# Nanobody substitutions against a Parabacteroides lipocalin-like domain-containing protein

Target sequence: MFGKWQLQKVEASGNVQNVDTVYFNFEHSLFMYQVYVTEIDSFRHQYGYNTLEGEKTLLLELENDPRPISKFLPYTDWNSSKQTYTIDKLESKQLILSREGKTYTFRKF

Starting nanobody, numbered sequentially along the chain: QVQLVESGGGLVQAGGSLRLSCAASERIDRFASMGWFRQAPGKEREFVAAISLIFGDTDYADSVKGRFTISRDNNKNTISLQMNSLKPEDTAVYYCAAGYGANALSIEEYYKHWGQGTQVTVSS

The predicted pose of the binder on its target:
Amino acid sequence: MFGKWQLQKVEASGNVQNVDTVYFNFEHSLFMYQVYVTEIDSFRHQYGYNTLEGEKTLLLELENDPRPISKFLPYTDWNSSKQTYTIDKLESKQLILSREGKTYTFRKF
Amino acid sequence: QVQLVESGGGLVQAGGSLRLSCAASERIDRFASMGWFRQAPGKEREFVAAISLIFGDTDYADSVKGRFTISRDNNKNTISLQMNSLKPEDTAVYYCAAGYGANALSIEEYYKHWGQGTQVTVSS
Repeated sequence: MFGKWQLQKVEASGNVQNVDTVYFNFEHSLFMYQVYVTEIDSFRHQYGYNTLEGEKTLLLELENDPRPISKFLPYTDWNSSKQTYTIDKLESKQLILSREGKTYTFRKF
Repeated sequence: QVQLVESGGGLVQAGGSLRLSCAASERIDRFASMGWFRQAPGKEREFVAAISLIFGDTDYADSVKGRFTISRDNNKNTISLQMNSLKPEDTAVYYCAAGYGANALSIEEYYKHWGQGTQVTVSS
């Protein structure tokens, strides 16, 4: 899972949303949620950790320090500092995650 | 300057349907969210429906859930609100809004750009 992954689309309830502004970055236990924010023509990011439980469960947590997570969460679809995904596919160039009826397709960047 | 223009309002009998559209002067993929608010005479403006243009999530006010559907039309650079089973209490000016947050879609203060509104009148 090591590296930078660019979100390509989110699918839910028969709808497909194409996306190119969201990145998940993994390096060992480290995780970084990164978003290109069009309003300011700049990136925002938040660091945290990733944990793999078994073969299919990806646990992600964002840290509230040194920057308050409340300033970052509005750029995401997360409602708290923690999120759990199911790994539907992990290949050298494609990662597919799912949660709560949504499917997230990433490409290796 | 971002401009939002609503269309599709009008007079309809209770139980009827209307479809509102909102056109933006810029491509809507520059926004993280778009939605609809409404204001009846003598009332505060209230949230109706919104969509995340990043993640595709939708949110609806409880009073319209199951009757109204928000959708995005990438080909027309618009969002739409399909309003079915209309009731007299749906009578209001409906405003299109756009913002840059992808979460907390019902919070009016997070929307930075607003249309001038379109009147919807539902007769009994």

Every structure and effect on binding described here is a computed prediction, and none has been measured.

## 1. Binder Gly56 in CDR2

Evaluate the effect of leucine in place of Gly56 on the binder's predicted affinity for the target.

There is no discernible effect. Gly56 only grazes the target's Gln17, whereas leucine lies against Val10, Glu11, Asn15, Val16 and Gln17. The binder's Ile54 also reaches target Val19, and the backbone of its Phe55 forms a hydrogen bond with target Lys102. The contacts do not explain why this extra surface brings no benefit. The starting design remains the template, the best design so far, on which the next variant is built.

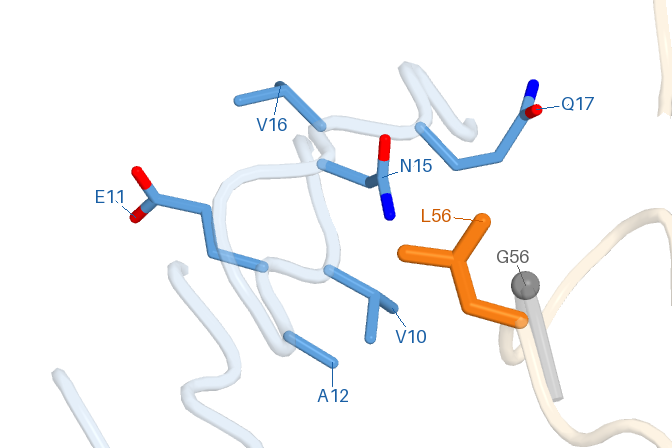
Leucine (orange) in place of Gly56 (gray), with target residues in blue, including Val10, Glu11, Asn15, Val16 and Gln17. The close-ups each come from a single predicted structure, whose polar contacts are dashed; only those that persist from model to model count as bonds in the text.

## 2. Binder Ala102 in CDR3

Claim: the variant with serine in place of Ala102 and the template are predicted to bind about equally. True or false?

False; the variant is predicted to bind better. Alanine's backbone already forms a hydrogen bond with that of target Pro74. Serine keeps it and adds side-chain hydrogen bonds to the backbone of Pro74 and Thr76. Next door, the binder's Asn103 shifts its backbone pairing from Pro74 to Thr76 and settles against target Leu73 and Asp77.

A hydroxyl adds little bulk, which probably lets it satisfy exposed backbone groups where the helix holding Pro74 gives way to a loop. Ser102 joins the template.

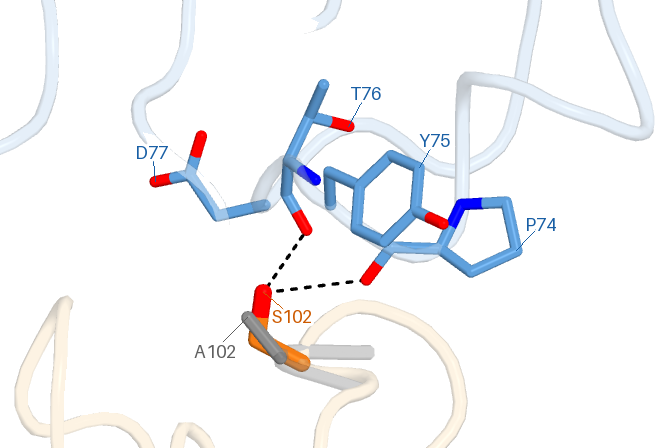
Serine in place of Ala102, beside target Pro74, Tyr75, Thr76 and Asp77.

## 3. Binder Ser102 in CDR3

Is tyrosine in place of Ser102 expected to be a gain-of-affinity substitution?

No, it sharply reduces predicted affinity. Serine bonds closely to the backbone of target Pro74 and Thr76, but the tyrosine variant cannot be placed on the target with confidence, so its contacts are unknown. Tyrosine also has a hydroxyl, though at the far end of a large ring. A site that accepts alanine and serine plausibly lacks room for it. Serine stays.

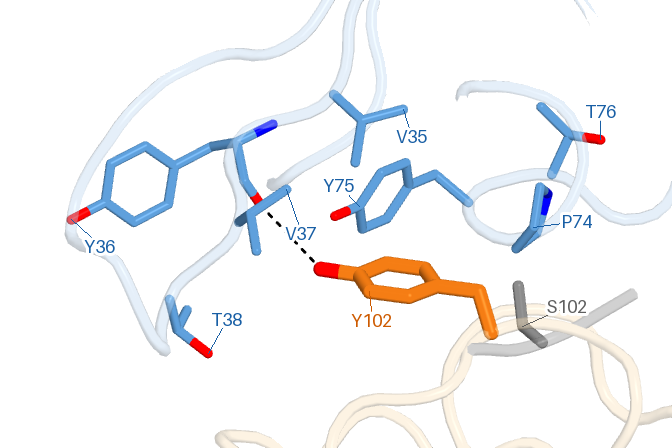
Tyrosine in place of Ser102, with target Val35 to Thr38 and Pro74 to Thr76.

## 4. Binder Asn103 in CDR3

Hypothetically, would methionine in place of Asn103 make the binder worse at binding the target or better?

Much worse, by prediction. The asparagine side chain forms hydrogen bonds with the backbone of target Leu73 and Trp78, and rests against Leu73, Pro74 and Asp77. Methionine still touches Leu73 and Pro74, and its backbone pairs with Pro74 and Thr76, but the side-chain hydrogen bonds and the Asp77 contact disappear. A long, nonpolar chain seems a poor match for a site lined with polar backbone groups. The template keeps asparagine.

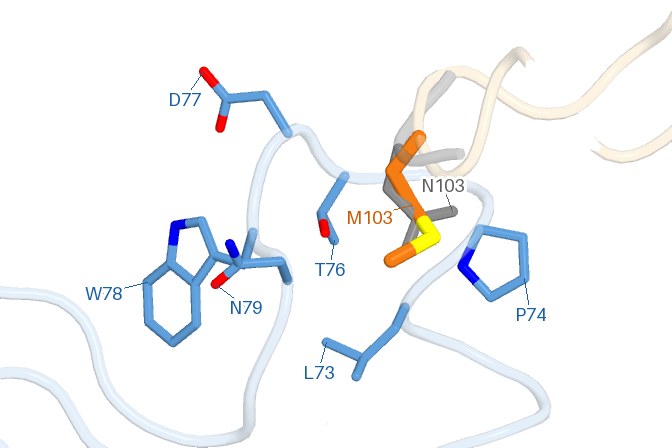
Methionine in place of Asn103, near target Leu73, Pro74, Thr76, Asp77 and Trp78.

## 5. Binder Asn103 in CDR3

Is tyrosine in place of Asn103 a predicted upgrade over the template for binding?

No, it is a large predicted downgrade. Asparagine fits along the target's stretch from Leu73 to Trp78, while the tyrosine variant yields no reliable binding arrangement to inspect. Its ring may be too large, or may hold its polar group too far out to serve the nearby backbone. The substitution is dropped.

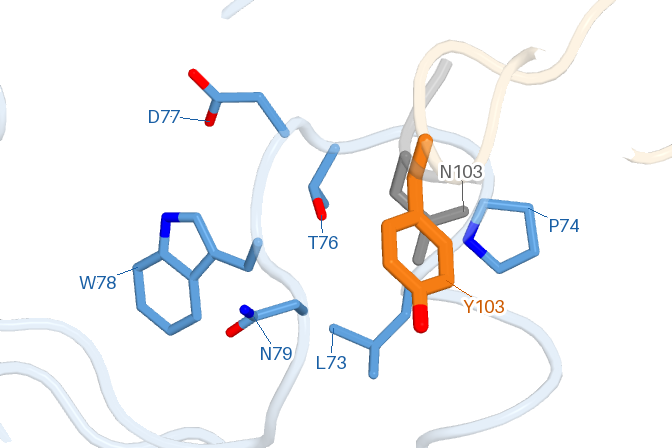
Tyrosine in place of Asn103, with target Leu73, Pro74 and Thr76 to Asn79.

## 6. Binder Tyr100 in CDR3

With leucine in place of Tyr100, is the binder predicted to bind more or less avidly?

Less avidly, it seems. Tyrosine lies against target Glu39. Leucine keeps that contact and adds Val37, and the binder's His113 gains a hydrogen bond to Glu39. However, the backbone of binder Arg30, in CDR1, loses its hydrogen bond to target Thr38, and the Ser102 side chain lets go of the Pro74 and Thr76 backbone. The aromatic ring may help position the surrounding loops in a way that leucine cannot. Tyr100 is retained.

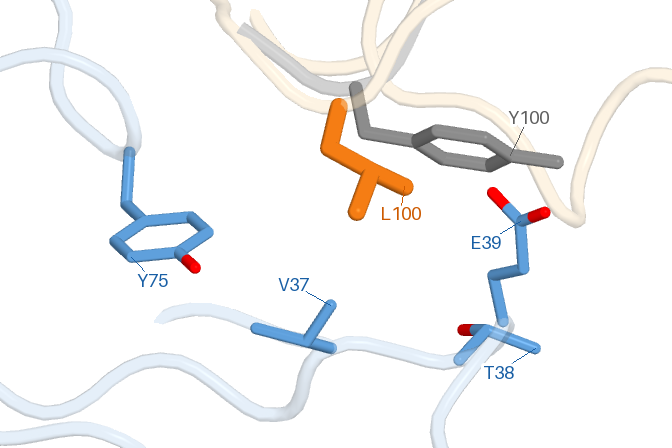
Leucine in place of Tyr100, near target Val37, Thr38, Glu39 and Tyr75.

## 7. Binder Asn103 in CDR3

Evaluate the effect of threonine in place of Asn103 on predicted affinity.

Predicted affinity decreases. Threonine preserves much of what asparagine does: the backbone pairing with target Thr76, the hydrogen bond to the Trp78 backbone, and contact with Pro74 and Asp77. It loses Leu73, both as a packing surface and as a hydrogen-bond partner. Polarity alone is evidently not enough, and the shorter, branched side chain may fit the site less well. The template is unchanged.

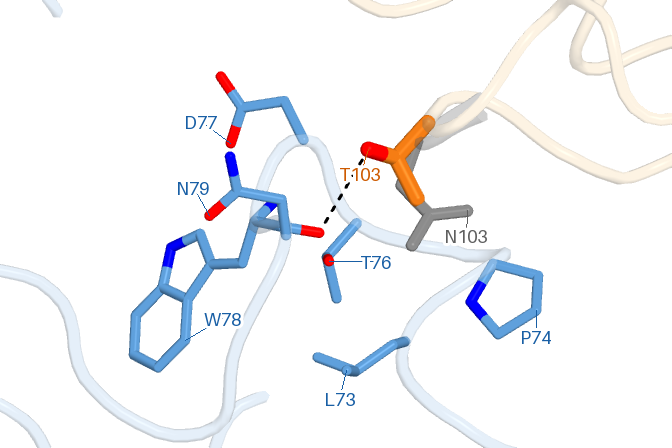
Threonine in place of Asn103, beside target Leu73, Pro74, Thr76, Asp77 and Trp78.

## 8. Binder Lys112 in CDR3

Claim: histidine in place of Lys112 leaves predicted binding about equal to the template's. True or false?

False; the variant is predicted to bind worse. Lysine only brushes target Glu39, and histidine makes no lasting contact with the target. Although binder Ile54 gains contact with target Val19, Ser102 loses its side-chain hydrogen bonds to Pro74 and Thr76, and Asn103 no longer rests on Leu73. These distant losses suggest that Lys112 supports the shape of CDR3. Its positive charge may also suit the neighborhood of Glu39. Lysine stays.

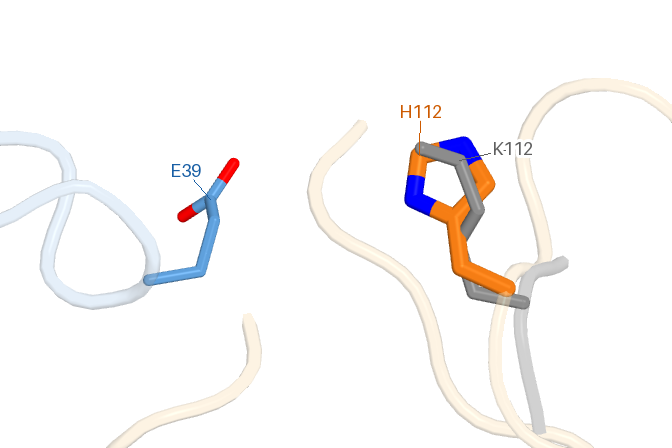
Histidine in place of Lys112, with target Glu39.

## 9. Binder Ala104 in CDR3

Is aspartate in place of Ala104 expected to be a gain-of-affinity substitution?

Yes, predicted affinity improves. Neither side chain makes a persistent contact with the target, and neighboring Asn103 actually gives up its contact with target Asp77 and its hydrogen bond to the Trp78 backbone. The contacts therefore do not account for the gain. Aspartate often stabilizes turns and is comfortable in water, so an effect on the loop itself is possible, but this is conjecture. Asp104 is carried forward with Ser102.

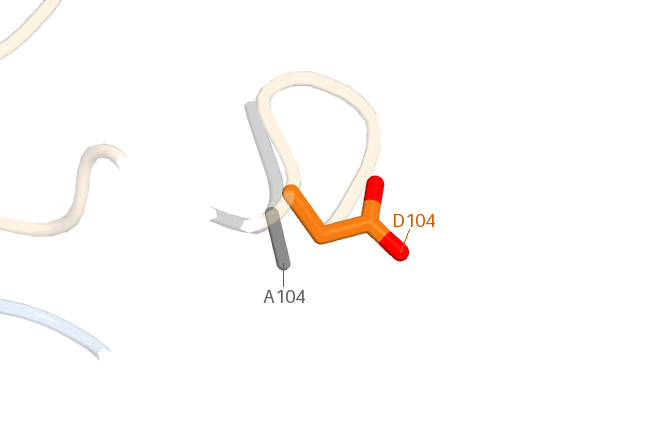
Aspartate in place of Ala104, with no target residue near enough to be drawn.

## 10. Binder Gly101 in CDR3

Hypothetically, would lysine in place of Gly101 make the binder worse at binding the target or better?

Better, according to the prediction. Glycine hardly reaches target Pro74, whereas lysine lies against both Pro74 and Tyr75. The binder's Asn103 regains its backbone pairing with Pro74, while Ser102 loses its side-chain bond to that residue.

No salt bridge appears, so the benefit probably comes from lysine's slender hydrocarbon stem covering the proline and tyrosine rings. Replacing glycine may also steady the loop. The template now holds Lys101, Ser102 and Asp104.

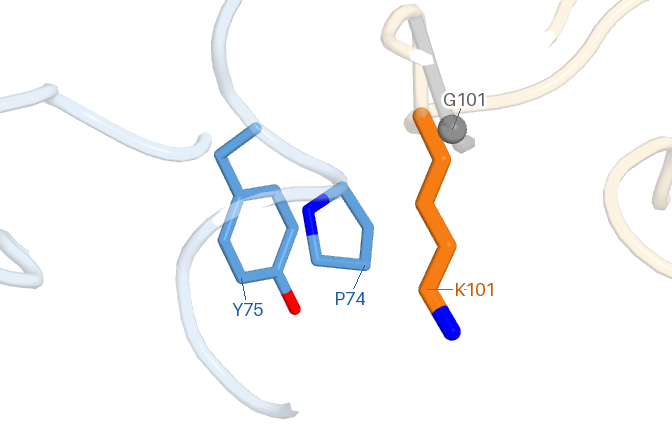
Lysine in place of Gly101, beside target Pro74 and Tyr75.

## 11. Binder Lys112 in CDR3

Is glycine in place of Lys112 a predicted upgrade over the template?

No, the prediction is a severe downgrade. Lysine's only contact is a glancing one with target Glu39, yet without it no dependable complex emerges. So light a contact does not explain the loss. Glycine removes the charge and frees the backbone, which, as with histidine here, may unsettle CDR3. Lys112 remains.

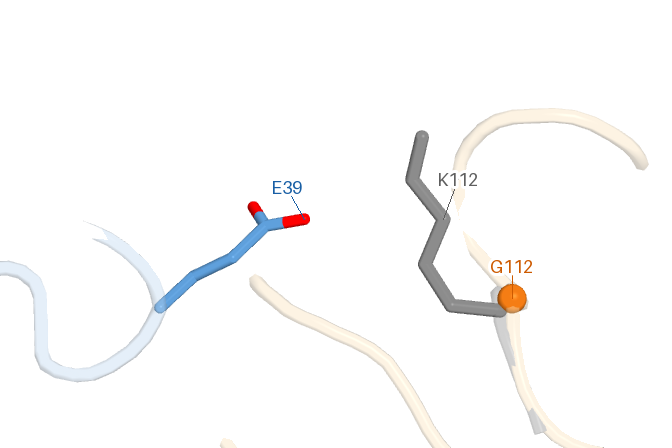
Glycine in place of Lys112, with the variant laid onto the template's pose and target Glu39 shown.

## 12. Binder Asn103 in CDR3

With histidine in place of Asn103, is the binder predicted to bind more or less avidly?

Apparently neither; predicted binding looks unchanged. In this template, asparagine rests on target Leu73 and Pro74 and pairs backbones with Pro74 and Thr76. Histidine keeps the Pro74 interactions and trades the others for packing and a hydrogen bond with Asn79. In CDR2, the binder's Leu53 loses its backbone bond to target Gln17, and Phe55 leaves target Val22.

Histidine resembles asparagine in having a compact, flat, polar group, which may be why it is tolerated where methionine, tyrosine and threonine, tried on an earlier template, are not. With nothing gained, asparagine stays.

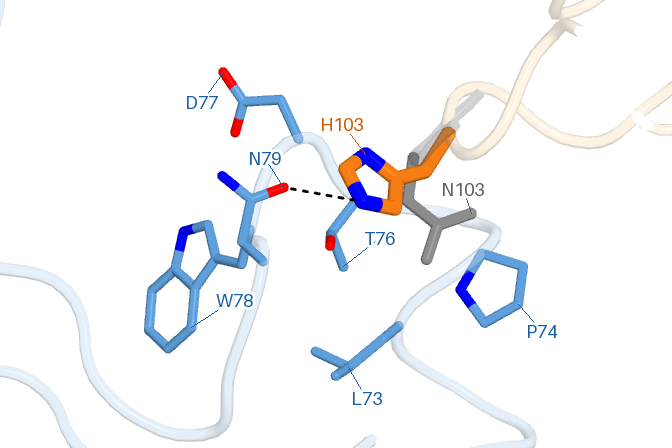
Histidine in place of Asn103, near target Leu73, Pro74, Thr76 and Asn79.

## 13. Binder Ile54 in CDR2

Evaluate the effect of tryptophan in place of Ile54 on predicted affinity.

Predicted affinity is about the same. Isoleucine touches target Val19, and tryptophan spreads across Val19, Thr21 and Val35. The binder's Arg30 and Tyr100 gain packing against target Thr38, and the Phe55 backbone bonds to target Lys102, but the Leu53 backbone loses its bond to Gln17. There seems to be room for a large hydrophobic group, though filling it brings no net reward. The template keeps isoleucine.

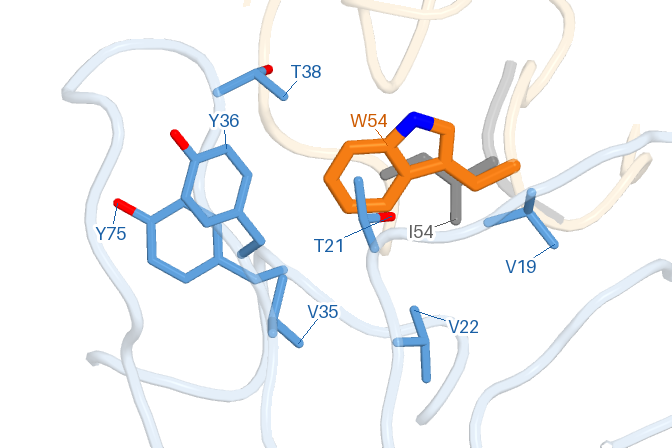
Tryptophan in place of Ile54, with target residues including Val19, Thr21, Val35 and Thr38.

## 14. Binder Tyr100 in CDR3

Claim: the variant with arginine in place of Tyr100 and the template are predicted to bind about equally. True or false?

False; the variant is predicted to bind far worse. Arginine lies against target Glu39 as tyrosine does, but forms no salt bridge with it. The binder's Arg30 again loses its backbone bond to Thr38. Asn103 recovers a bond to the target's Trp78 backbone but loses its Leu73 contact and its pairing with Pro74. As with leucine, the damage appears at other residues, suggesting that the ring helps seat the loops. Tyrosine stays.

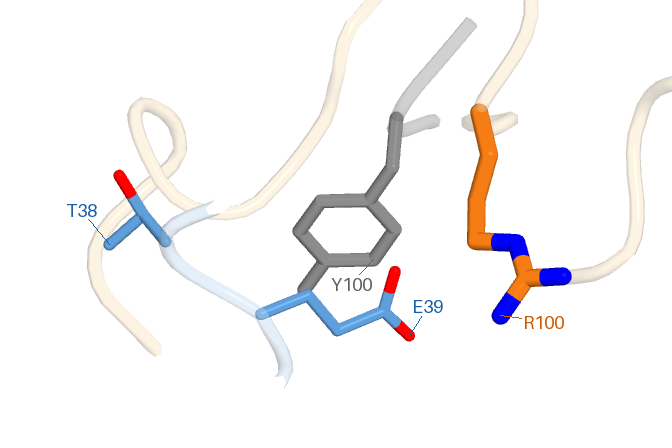
Arginine in place of Tyr100, beside target Thr38 and Glu39.

## 15. Binder Tyr100 in CDR3

Is lysine in place of Tyr100 expected to be a gain-of-affinity substitution?

No, predicted affinity falls steeply. Lysine keeps the packing on target Glu39 and does form a salt bridge with it. Binder Ser102 and Asn103 also gain hydrogen bonds to the backbone of Pro74 and Trp78, respectively. Yet the losses seen with arginine recur: Arg30 releases Thr38, and Asn103 loses its Leu73 contact and Pro74 pairing. A salt bridge must pay for stripping water from its charges, and here it apparently cannot replace the ring's support. The substitution is not kept.

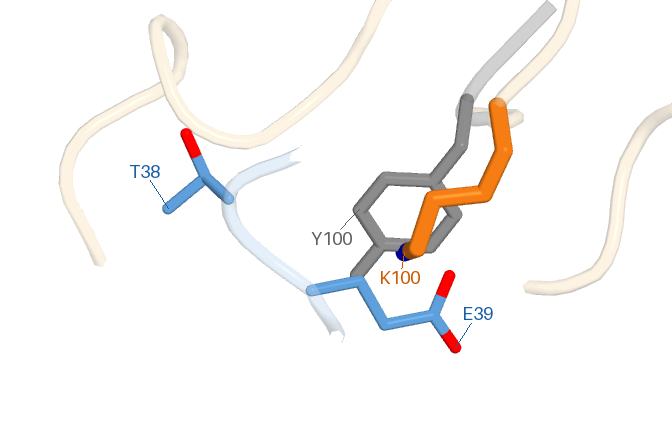
Lysine in place of Tyr100, beside target Thr38 and Glu39.

## 16. Binder Leu53 in CDR2

Hypothetically, would tryptophan in place of Leu53 make the binder worse at binding the target or better?

Far worse, the prediction says. Leucine's backbone forms a hydrogen bond with target Gln17, while tryptophan merely skims Gln17, Asn18 and Val19. A new salt bridge between binder Lys112 and target Glu39 does not compensate. Variants 12 and 13 lose the same Gln17 bond at no net cost, so that loss is an incomplete explanation. The bulky ring may also distort how CDR2 sits. Leu53 is retained.

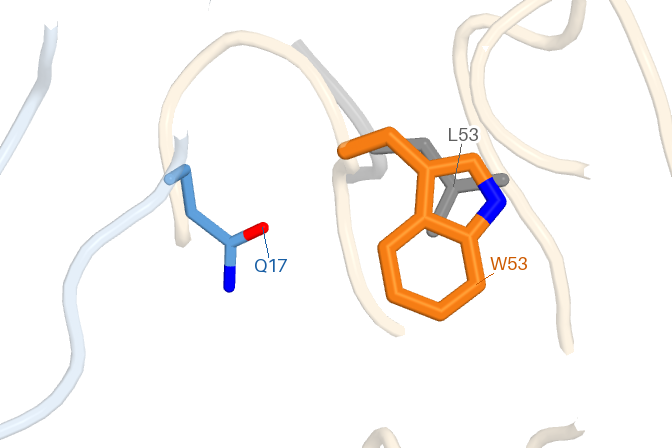
Tryptophan in place of Leu53, with target Gln17.

## 17. Binder Phe55 in CDR2

Is asparagine in place of Phe55 a predicted upgrade over the template?

No, it is a major predicted downgrade. Phenylalanine nestles against target Val22, Thr76 and Asp77. Asparagine forms a hydrogen bond with Asp77 and touches target Lys102, but abandons Val22 and Thr76. The binder also loses the Leu53 bond to Gln17 and the Asn103 pairing with Pro74.

An unfavorable approach between the negative charges of binder Asp57 and target Asp77 disappears, without rescuing the variant. The ring likely acts as a hydrophobic anchor that a small amide cannot replace. Phenylalanine stays.

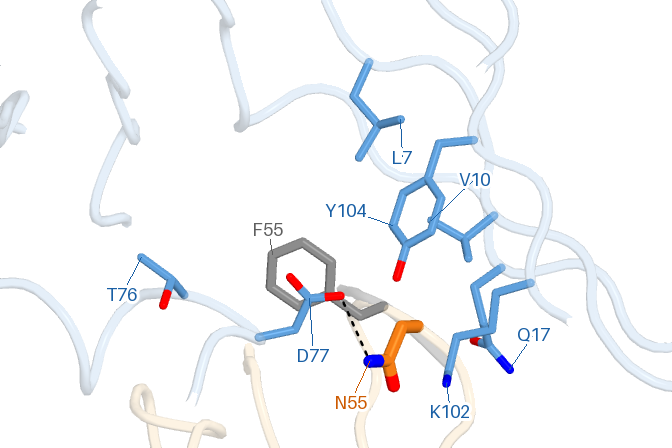
Asparagine in place of Phe55, among target residues including Leu7, Val10, Thr76, Asp77 and Lys102.

## 18. Binder Lys101 in CDR3

With arginine in place of Lys101, is the binder predicted to bind more or less avidly?

Less avidly, it appears. Lysine covers target Pro74 and Tyr75, but arginine keeps only Pro74. The binder's Ser102 and Asn103 lose their hydrogen bonds to the Thr76 backbone. Asn103 also stops packing on Leu73, though it gains bonds to the backbone of Leu73 and Trp78. Since the charge is unchanged, shape is the likely cause, with arginine's broad tip fitting less well. Lysine is kept.

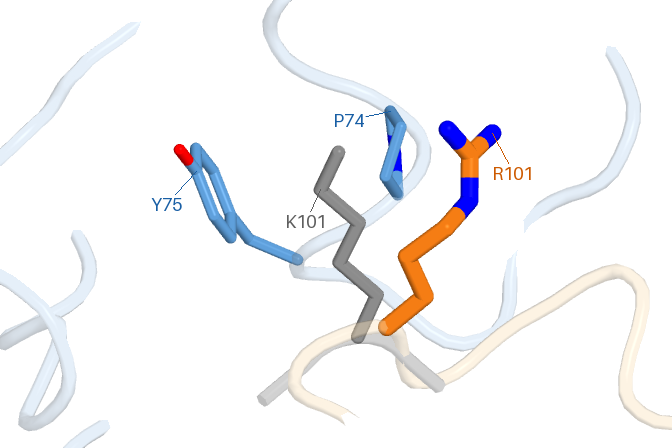
Arginine in place of Lys101, beside target Pro74 and Tyr75.

## The resulting design

The best design overall is variant 10, which combines Lys101, Ser102 and Asp104. It is predicted to bind far better than the starting nanobody, with a confidently modelled interface.

Final sequence: QVQLVESGGGLVQAGGSLRLSCAASERIDRFASMGWFRQAPGKEREFVAAISLIFGDTDYADSVKGRFTISRDNNKNTISLQMNSLKPEDTAVYYCAAGYKSNDLSIEEYYKHWGQGTQVTVSS

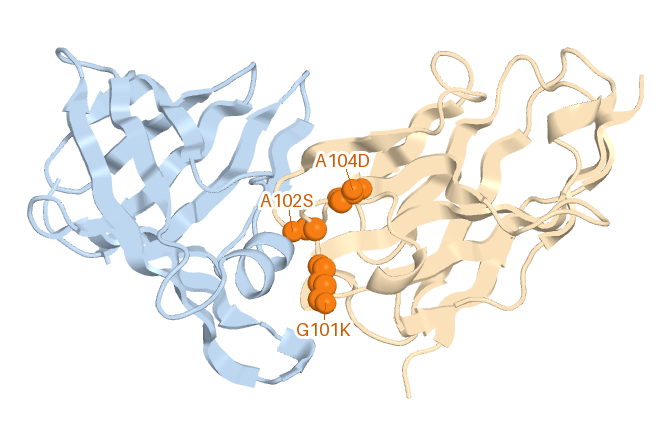
The whole final complex, with the target in pale blue, the binder in pale orange and the side chains that differ from the start as orange spheres.

## What this target wants from a binder

The predictions favor a CDR3 fitted closely to the target's Leu73 to Thr76. Binder position 101 does best with lysine lying over Pro74 and Tyr75, and position 102 with a small hydroxyl that reaches the target backbone. Position 103 suits a compact, flat, polar side chain, either asparagine or histidine. Tyr110 adds packing on Pro74, though it is untested. Aspartate at 104 and lysine at 112 are favored despite little or no direct contact.

On either side, the predictions favor keeping the binder's aromatic rings: Tyr100 against target Glu39, and Phe55 against Val22, Thr76 and Asp77. Leucine is preferred to tryptophan at 53. The modelled interface also includes bonds from binder Arg30 to target Thr38, Arg72 to Gln17 and Asp57 to Lys102, all from positions that no variant changes.

The predictions argue against tyrosine at 102 or 103, methionine or threonine at 103, arginine at 101, and histidine or glycine at 112. They also disfavor leucine at 100 and trading either aromatic anchor for a salt bridge or hydrogen bond. Extra hydrophobic bulk at 54 or 56 is tolerated, but the added contact brings no predicted gain.